Binding the strand edges of a Bacillaceae S-layer assembly protein

An exposed beta strand poses a chemical problem: its backbone can already hydrogen-bond with water, so a binder must replace those bonds while fitting its side chains among greasy and charged neighbours. The target here, the accessory Sec system S-layer assembly protein from Bacillaceae, offers two such edges to a 73-residue minibinder. All structures and outcomes come from comparing computed interfaces, not from measurement.

Target sequence: MGLFGKKQKKAENVAVEEKIETATAEEAVSTDADAVHTKLVFHEEWQPSTQEKYVLMFRHQQLPSLKPNQISISGIRLTRFEEDILVEAFIRNTLSRAVQFDMVDLVLLDEEGQPIVKGSFDLSEMGELPALSCVPWRFFFEEESLLTDTIPEEGWTIAFELKSQAAEHQLDLEPNWKEQLSQAQIEHLQQIVADLPELKEDEVNFMGLEAVLKEDASFAVTVFIRNGSSKAISIEQLPLIVEDADGDQVCQGGFALNDFAVQPNTTKPWTFIFPEPLVQKKNPNLSSWKVYVPNA

Starting binder: GLIQFFRFEFDPERGRATVKASFEDRDPRTRRLTLLARLPFEVERFEDDGEYYTVRLRSPGGHTLRFRLERDR

Structure prediction before any mutation:
């Protein structure tokens, strides 16, 4: 059972190596269509049975392809072990060279993206993960590390976590949000923000968090509004459109905001409500969805 | 998940601002961004009143996004 901490030279070593090779992957196109696949390898001490080997080979073949120069983790199986959780996962390396991990931070997420449990693992015993290779690994999470009361049997995800001491200061919550959310919900939002790409100067971006068709037939969408400027921004007019999994427009409307500010270098969640007359699709397929400022 | 980016270049001396807008998809596991599309937003209006920059963006369909930034203090 492996415990981890941060990668040796940190996730950055992996990211830097990827950047060196990936960013130069090139001129070609930013939406690189050259998907890569990995070769399944086993650590010498894993020693799978014939049956386990076939299961892992099948599961590996089912993995979505990756872009070049990535490090990925994908869940295989979650098992309750008395009070603790054992997670098996594939780690894939699509760099053109081997990678050596050290301490790695992981988080287990539920279907809604809320953290279930976190852990630090020392992957030095894995040795090098060769170029274009995939290795299964086991991660043991102790009960004391649980962040929720429930552990889902399905729909969970395992992911790398980048820790930042500034994470709790990067979330710009209005006071009424602080009053309405539990501490666990606030920590979940903080973790989501910490996992987002670093904000750059003179950048503003928008990301959908949650979309709900309410019982009164209005539609609520929660958006992270992210401000990379060194100055506070005030948003005065914000048009939004929501699309569902079928590519259909669910709702569209403009919002005039008063005294709505996002502090420098922070992310602010806000919920926008489209009243029922603006909801054009009454039975949307929210298995996936998008919210964005209309671009056409 | 999908992120809509607006990246600005401000030139207050010339009274100008430009924007590059895009859709990018973030892989939550690798934290990688993949460019899905460049979006044809333009800065319709940029104003500097001494305390604030006011920015109005417009899409080809006529939708506008308007916001203000405090100047450096």
């Amino acid at each position: 059972m492996g415990l981890f901490g941060k990668k040796q030279k940190k996730a950055e070593n992996v990211a830097v190596e990827e950047k060196i090779e990936t960013a130069t992957a090139e001129e070609a196109v930013s939406t690189d269509a050259d998907a890569v696949h990995t070769k399944l390898v086993f650590h010498e001490e894993w020693q799978p049975s014939t049956q386990e080997k076939y299961v892992l080979m099948f599961r590996h073949q089912q993995l979505p392809s990756l872009k070049p120069n990535q490090i990925s983790i994908s869940g295989i199986r979650l098992t309750r072990f008395e009070e603790d959780i054992l997670v098996e996962a594939f780690i894939r390396n699509t760099l053109s060279r081997a990678v050596q991990f050290d301490m790695v931070d992981l988080v287990l997420l539920d279907e809604e993206g809320q953290p279930i449990v976190k852990g630090s693992f020392d992957l030095s015993e894995m040795g090098e993960l060769p170029a274009l290779s995939c290795v299964p690994w086991r991660f043991f999470f102790e009960e004391e590390s649980l962040l929720t009361d429930t552990i889902p049997e399905e729909g969970w995800t395992i992911a790398f976590e980048l820790k930042s001491q500034a994470a709790e200061h990067q979330l710009d919550l209005e006071p009424n949000w602080k009053e309405q959310l539990s501490q666990a919900q606030i920590e979940h939002l903080q973790q989501i923000v910490a996992d987002l790409p670093e904000l750059k100067e003179d950048e503003v971006n928008f990301m959908g968090l949650e979309a709900v068709l309410k019982e009164d037939a209005s539609f609520a969408v929660t958006v992270f509004i992210r401000n990379g400027s060194s100055k506070a921004i005030s948003i005065e007019q914000l048009p939004l459109i929501v699309e569902d999994a079928d590519g259909d427009q669910v709702c569209q409307g403009g919002f005039a905001l008063n005294d709505f500010a996002v502090q420098p270098n922070t992310t602010k969640p806000w919920t926008f409500i489209f009243p029922e007359p603006l909801v054009q699709k009454k039975n949307p397929n929210l298995s996936s969805w998008k919210v964005y400022v209309p671009n056409a | 998940g999908l992120i809509q980016f607006f990246r600005f270049e401000f030139d207050p001396e010339r009274g100008r601002a430009t924007v590059k807008a895009s859709f990018e998809d973030r892989d939550p596991r690798t934290r990688r961004l993949t460019l899905l599309a460049r979006l044809p937003f333009e800065v319709e209006r940029f104003e500097d009143d001494g305390e604030y920059y006011t920015v109005r963006l417009r899409s080809p369909g006529g939708h506008t996004l308007r916001f203000r930034l405090e100047r450096d203090r």

The binder's first strand pairs with target residues D202 to F206, and its sixth with S234 to Q237. Mutations are always in the binder, and three-digit positions always belong to the target. Each variant is made from and compared with the working design, the best so far.

I only have budget for variants predicted to improve binding. Does F6H with S59E qualify?

Result: It doesn't; predicted binding falls sharply. First-strand F6 lies against target F206 and V293, while fifth-strand S59 touches N295. The variant has no reliable placement on the target. A polar ring may suit that greasy patch poorly, though the new charge at 59 could also be responsible.

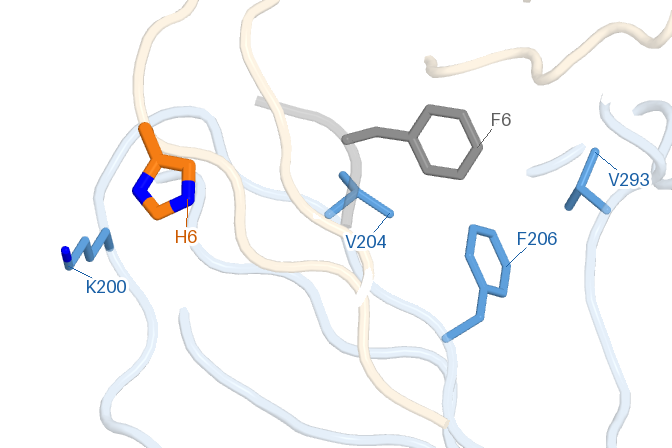
F6H overlaid on the earlier pose near target V204, F206 and V293, with the old side chain gray, the new one orange and target residues blue. Dashes in these pictures mark polar contacts in a single prediction; the text goes by what most predictions agree on, which may be fewer bonds.

Any binding penalty from L35H?

Result: Yes, a large predicted penalty. L35, on the third strand, has no lasting target contact, and the variant has no dependable pose. Contacts don't explain the loss; histidine may disturb the binder's own fold.

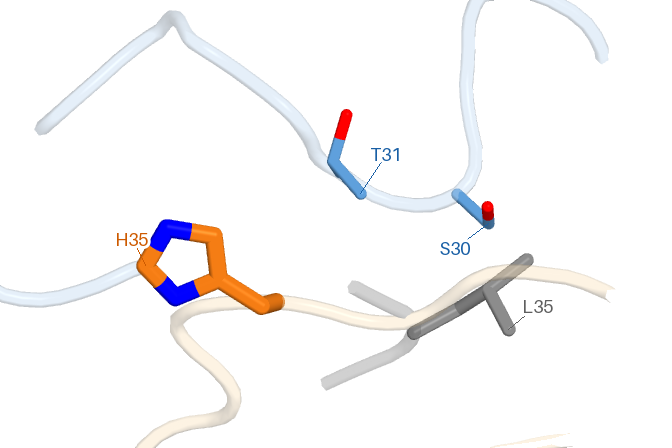
L35H overlaid on the earlier pose, with target S30 and T31.

Should Q4Y with R7N be considered a downgrade from the working design?

Result: Yes, a steep computed downgrade, with no clear bound arrangement. On the first strand, Q4 pairs with target F206 and hydrogen-bonds to the backbone of V293, while R7 forms a salt bridge with E203. Tyrosine may be too bulky and asparagine lacks the charge, but their effects can't be separated.

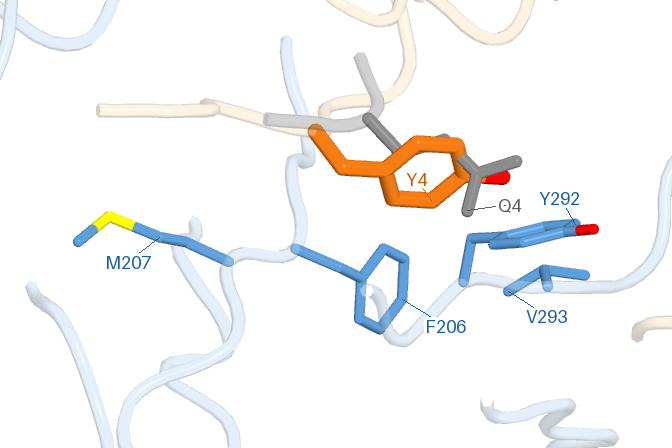
Q4Y overlaid on the earlier pose, with target F206, Y292 and V293.

Does R29E qualify as an improvement?

Result: It doesn't; predicted binding is essentially flat. Neither side chain keeps a target contact from this loop, which probably explains why reversing the charge matters so little.

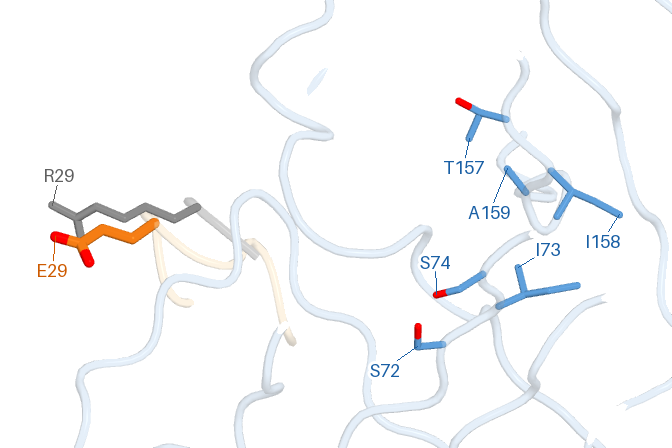
R29E, with target S72 to S74 and T157 to A159.

Is there a penalty for L33K with F67Y?

Result: Yes, modelled binding weakens, and the pose becomes uncertain. Third-strand L33 rests on target P197, and sixth-strand F67 on I235. Both mutations bring polar groups to nonpolar contacts, so either could be the cause.

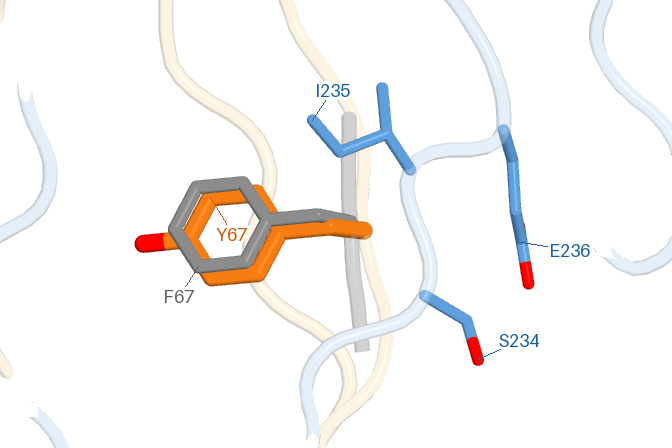
F67Y overlaid on the earlier pose, with target S234, I235 and E236.

Would R71E with D72E count as a downgrade?

Result: Yes, a predicted downgrade. In the binder's tail, R71 grazes target K231 and D72 forms a salt bridge with it. More negative charge looks suitable beside a lysine, but the variant can't be placed reliably, and the contacts leave the loss unexplained.

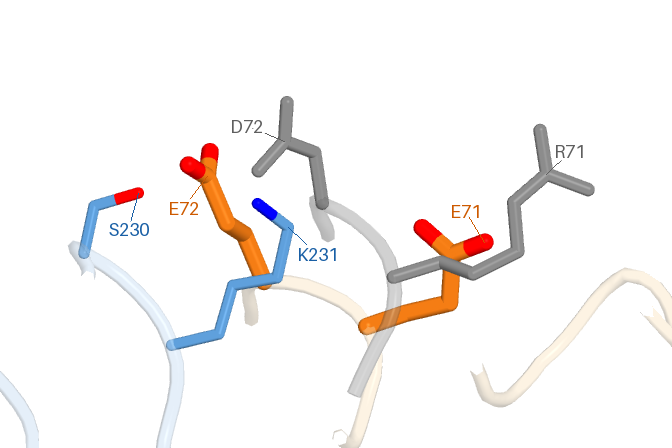
R71E and D72E overlaid on the earlier pose, with target S230 and K231.

Does F8R with R32K earn a place in the budget?

Result: It doesn't; expected binding drops greatly, and no trustworthy pose emerges. First-strand F8 pairs with target D202 and covers V204, whereas third-strand R32 has no stable target contact. Putting a charge against valine is the likelier problem, though it isn't tested alone.

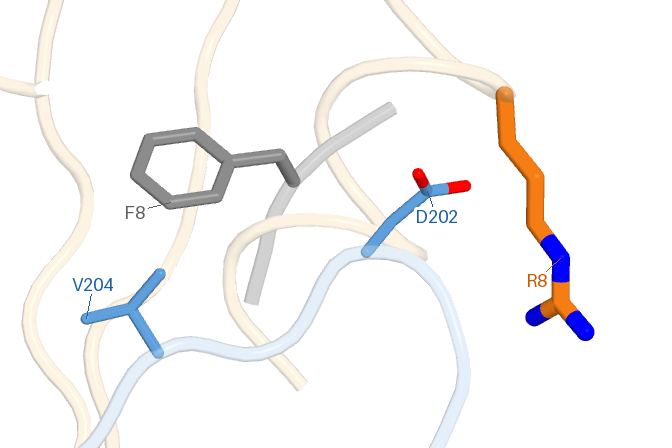
F8R overlaid on the earlier pose, with target D202 and V204.

Any cost to Q4I with L65Y?

Result: Yes, a heavy predicted cost, with the placement left in doubt. Isoleucine lacks the amide with which Q4 can bond to the backbone of target V293. Tyrosine may crowd the spot where sixth-strand L65 meets F206 and L238. Either or both could matter.

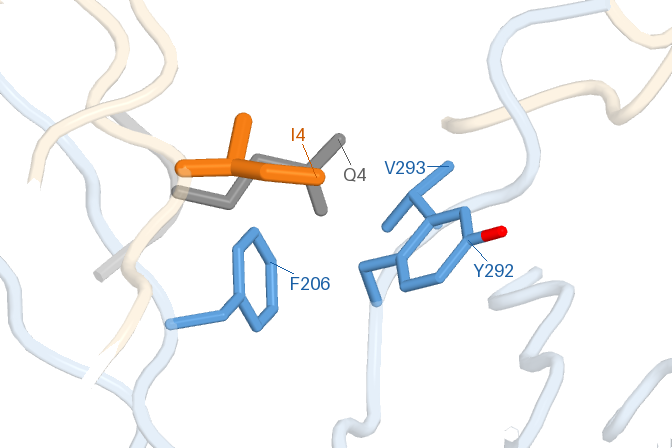
Q4I overlaid on the earlier pose, with target F206, Y292 and V293.

Is T34F a step down from the working design?

Result: Yes, a long step down in computed binding. Third-strand T34 makes no persistent target contact and the variant has no convincing pose, so contacts offer no explanation. The starting sequence remains the working design.

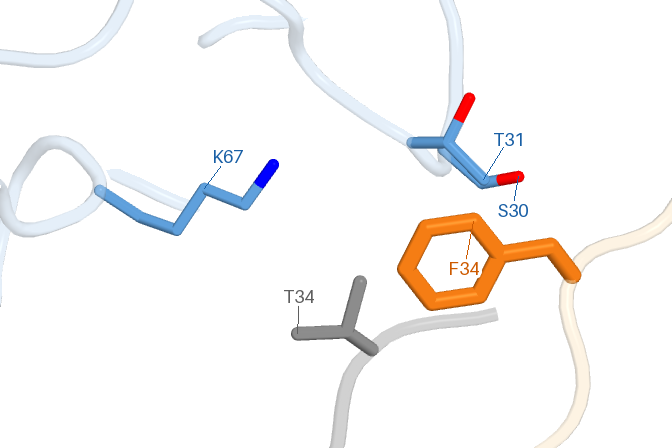
T34F overlaid on the earlier pose, with target S30, T31 and K67.

If only predicted gains make the budget, does R66V qualify?

Result: It qualifies; predicted binding goes up. Sixth-strand R66 forms a salt bridge with target E236. Valine gives that up, keeps the backbone bonds to E236 and Q237, and nestles against both. Next door, binder L65 gains contacts with P239 and V293, and F67 with V204. Beta-branched valine favors strands and may steady this edge. R66V joins the working design.

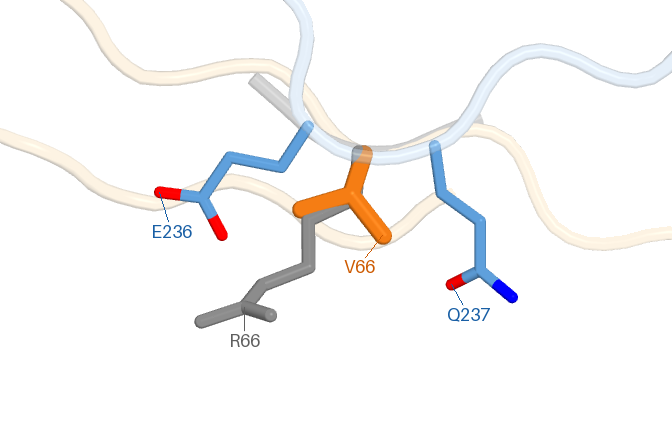
R66V, with target E236 and Q237.

Any binding penalty from R26W with T64V?

Result: None; it's a large predicted bonus. On the second strand, W26 retains arginine's hydrogen bond to the backbone of target D195 and its contacts with L196 and P197, and also leans on D195. On the sixth, T64 only brushes Q237 and P239, whereas V64 sits against Q237 and makes a backbone hydrogen bond to target E18, outside the main site.

The gain comes although binder R31 loses its salt bridge with D195, and H63 its hydrogen bond to Q252. A broad ring over proline and another strand-favoring valine are both plausible causes, and neither is isolated. Both are carried forward.

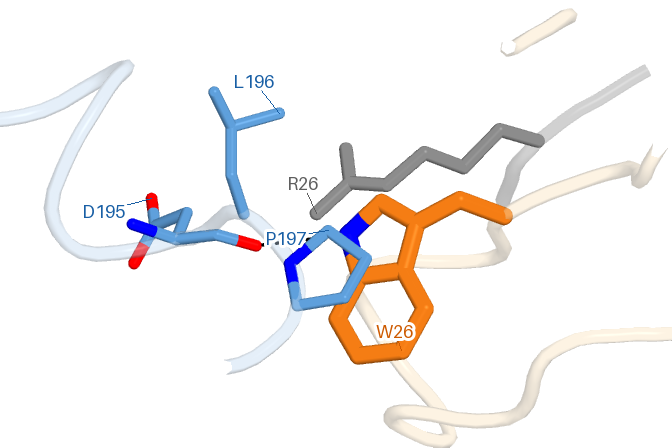
R26W, with target D195, L196 and P197.

Should we regard L2S with R71K as a downgrade?

Result: Yes, modelled binding declines. First-strand L2 lies along target K290, while the smaller serine only skims F206 and M207. Position 71 trades a faint contact with target V29 for one with K231. The binder shifts: F23 leaves Y292 and N295 for K290, R7 stops packing against E203, and Y53 and L69 reach K231. Leucine may help hold the pose, though both mutations are in play.

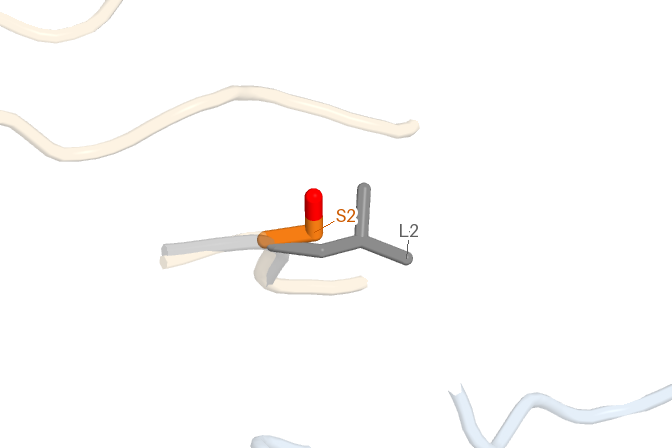
L2S, with the old binder overlaid on the new pose and no target residue near enough to draw.

Does L33S make the cut?

Result: It doesn't; predicted binding goes down. Serine loses leucine's contact with target P197, and a restored hydrogen bond from binder H63 to Q252 doesn't compensate. This suggests a need for nonpolar bulk against the proline, consistent with the earlier variant containing L33K.

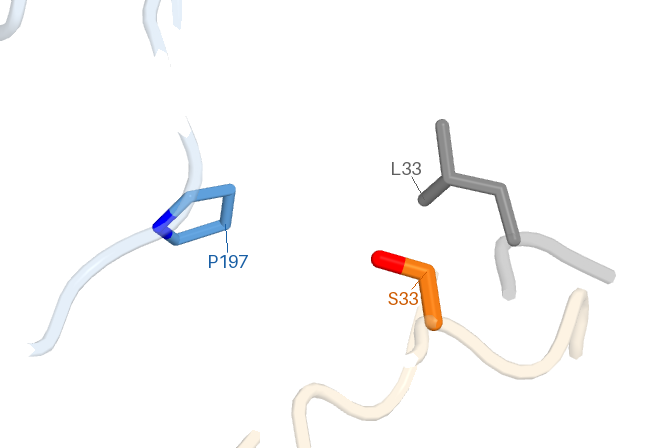
L33S, with target P197.

Do F5R and L69F together carry a penalty?

Result: None; they bring a computed bonus. First-strand F5 touches target E203 and N205, whereas R5 lets go of N205 and forms a salt bridge with E203. Binder R7 gives up its own bridge to E203 and reaches K200 and D202. On the sixth strand, F69 extends leucine's contact with I233 to V204 and K231. Elsewhere, L2 gains Y292 and F6 loses V293. Charge pairing, fuller packing or both may explain the gain, and both mutations enter the working design.

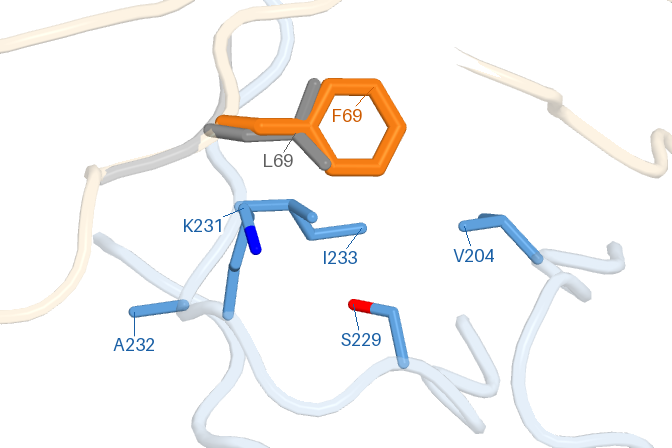
L69F, with target V204, K231 and I233.

Does F23Y with W26Y amount to a downgrade?

Result: Yes, a predicted downgrade. On the second strand, Y23 stays against target Y292 but replaces packing against N295 with a hydrogen bond. Y26 keeps the L196 and P197 contacts and bonds to the backbone of D195, which W26 no longer does in the working design. Binder R5 also gains N205. The new hydrogen bonds may not repay the cost of shedding water.

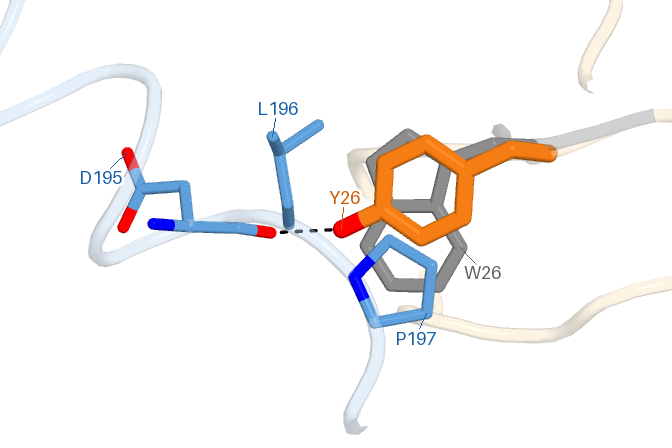
W26Y, with target D195, L196 and P197.

Is L2W with W26Y worth the budget?

Result: It isn't; expected binding falls. W2 keeps leucine's contact with target K290 but loses Y292. Y26 again bonds to D195 while touching L196 and P197, and R5 again gains N205. Its presence in both losing pairs casts suspicion on W26Y, whose ring is smaller, but it is never tested alone.

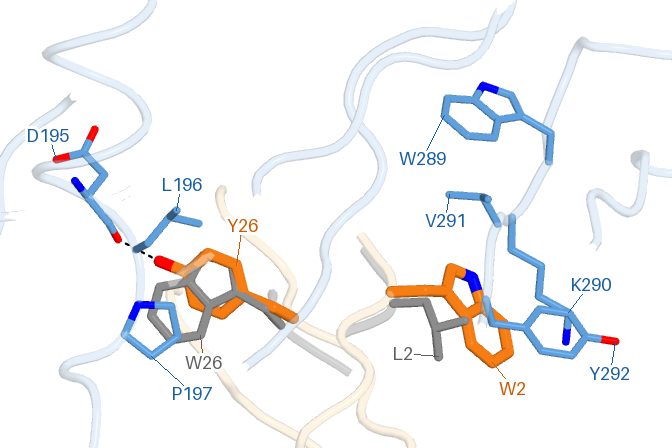
L2W and W26Y, with target D195 to P197 and W289 to Y292.

The best design overall carries F5R, R26W, T64V, R66V and L69F. It is predicted to bind far better than the start, with a confidently modelled interface.

Final binder: GLIQRFRFEFDPERGRATVKASFEDWDPRTRRLTLLARLPFEVERFEDDGEYYTVRLRSPGGHVLVFRFERDR

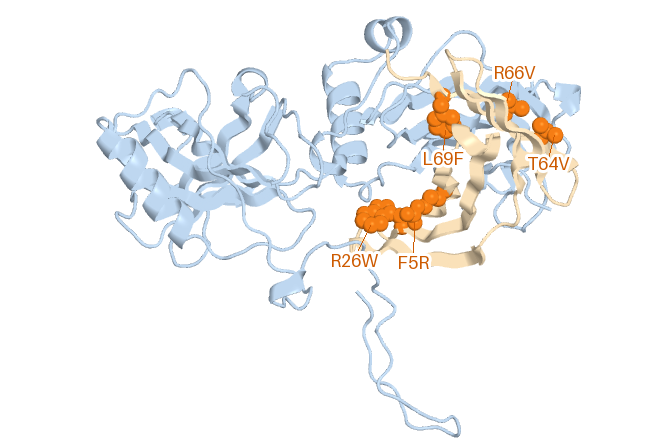
The final complex, with the target pale blue, the binder pale orange and side chains that differ from the start as orange spheres.

What does this target want from a binder? The predictions favor backbone pairing along both edges: binder positions 4, 6 and 8 with target F206, V204 and D202, and positions 66, 68 and 70 with A232 to Q237. They favor hydrophobic F6, F8, L65, F67 and F69 over the patch formed by V204, F206, I233, I235 and L238, with glutamine at 4 reaching the backbone of V293. Valine suits 66 even at the price of a salt bridge, and leucine suits 33 beside P197. Tryptophan at 26 with valine at 64, and arginine at 5 facing E203 with phenylalanine at 69, are supported as pairs.

The predictions argue against polar replacements at the greasy contacts, and against serine or tryptophan at 2 and tyrosine at 26, although most of that evidence comes from paired mutations. They also disfavor L35H and T34F, so a strand position without a target contact should not be assumed free to change.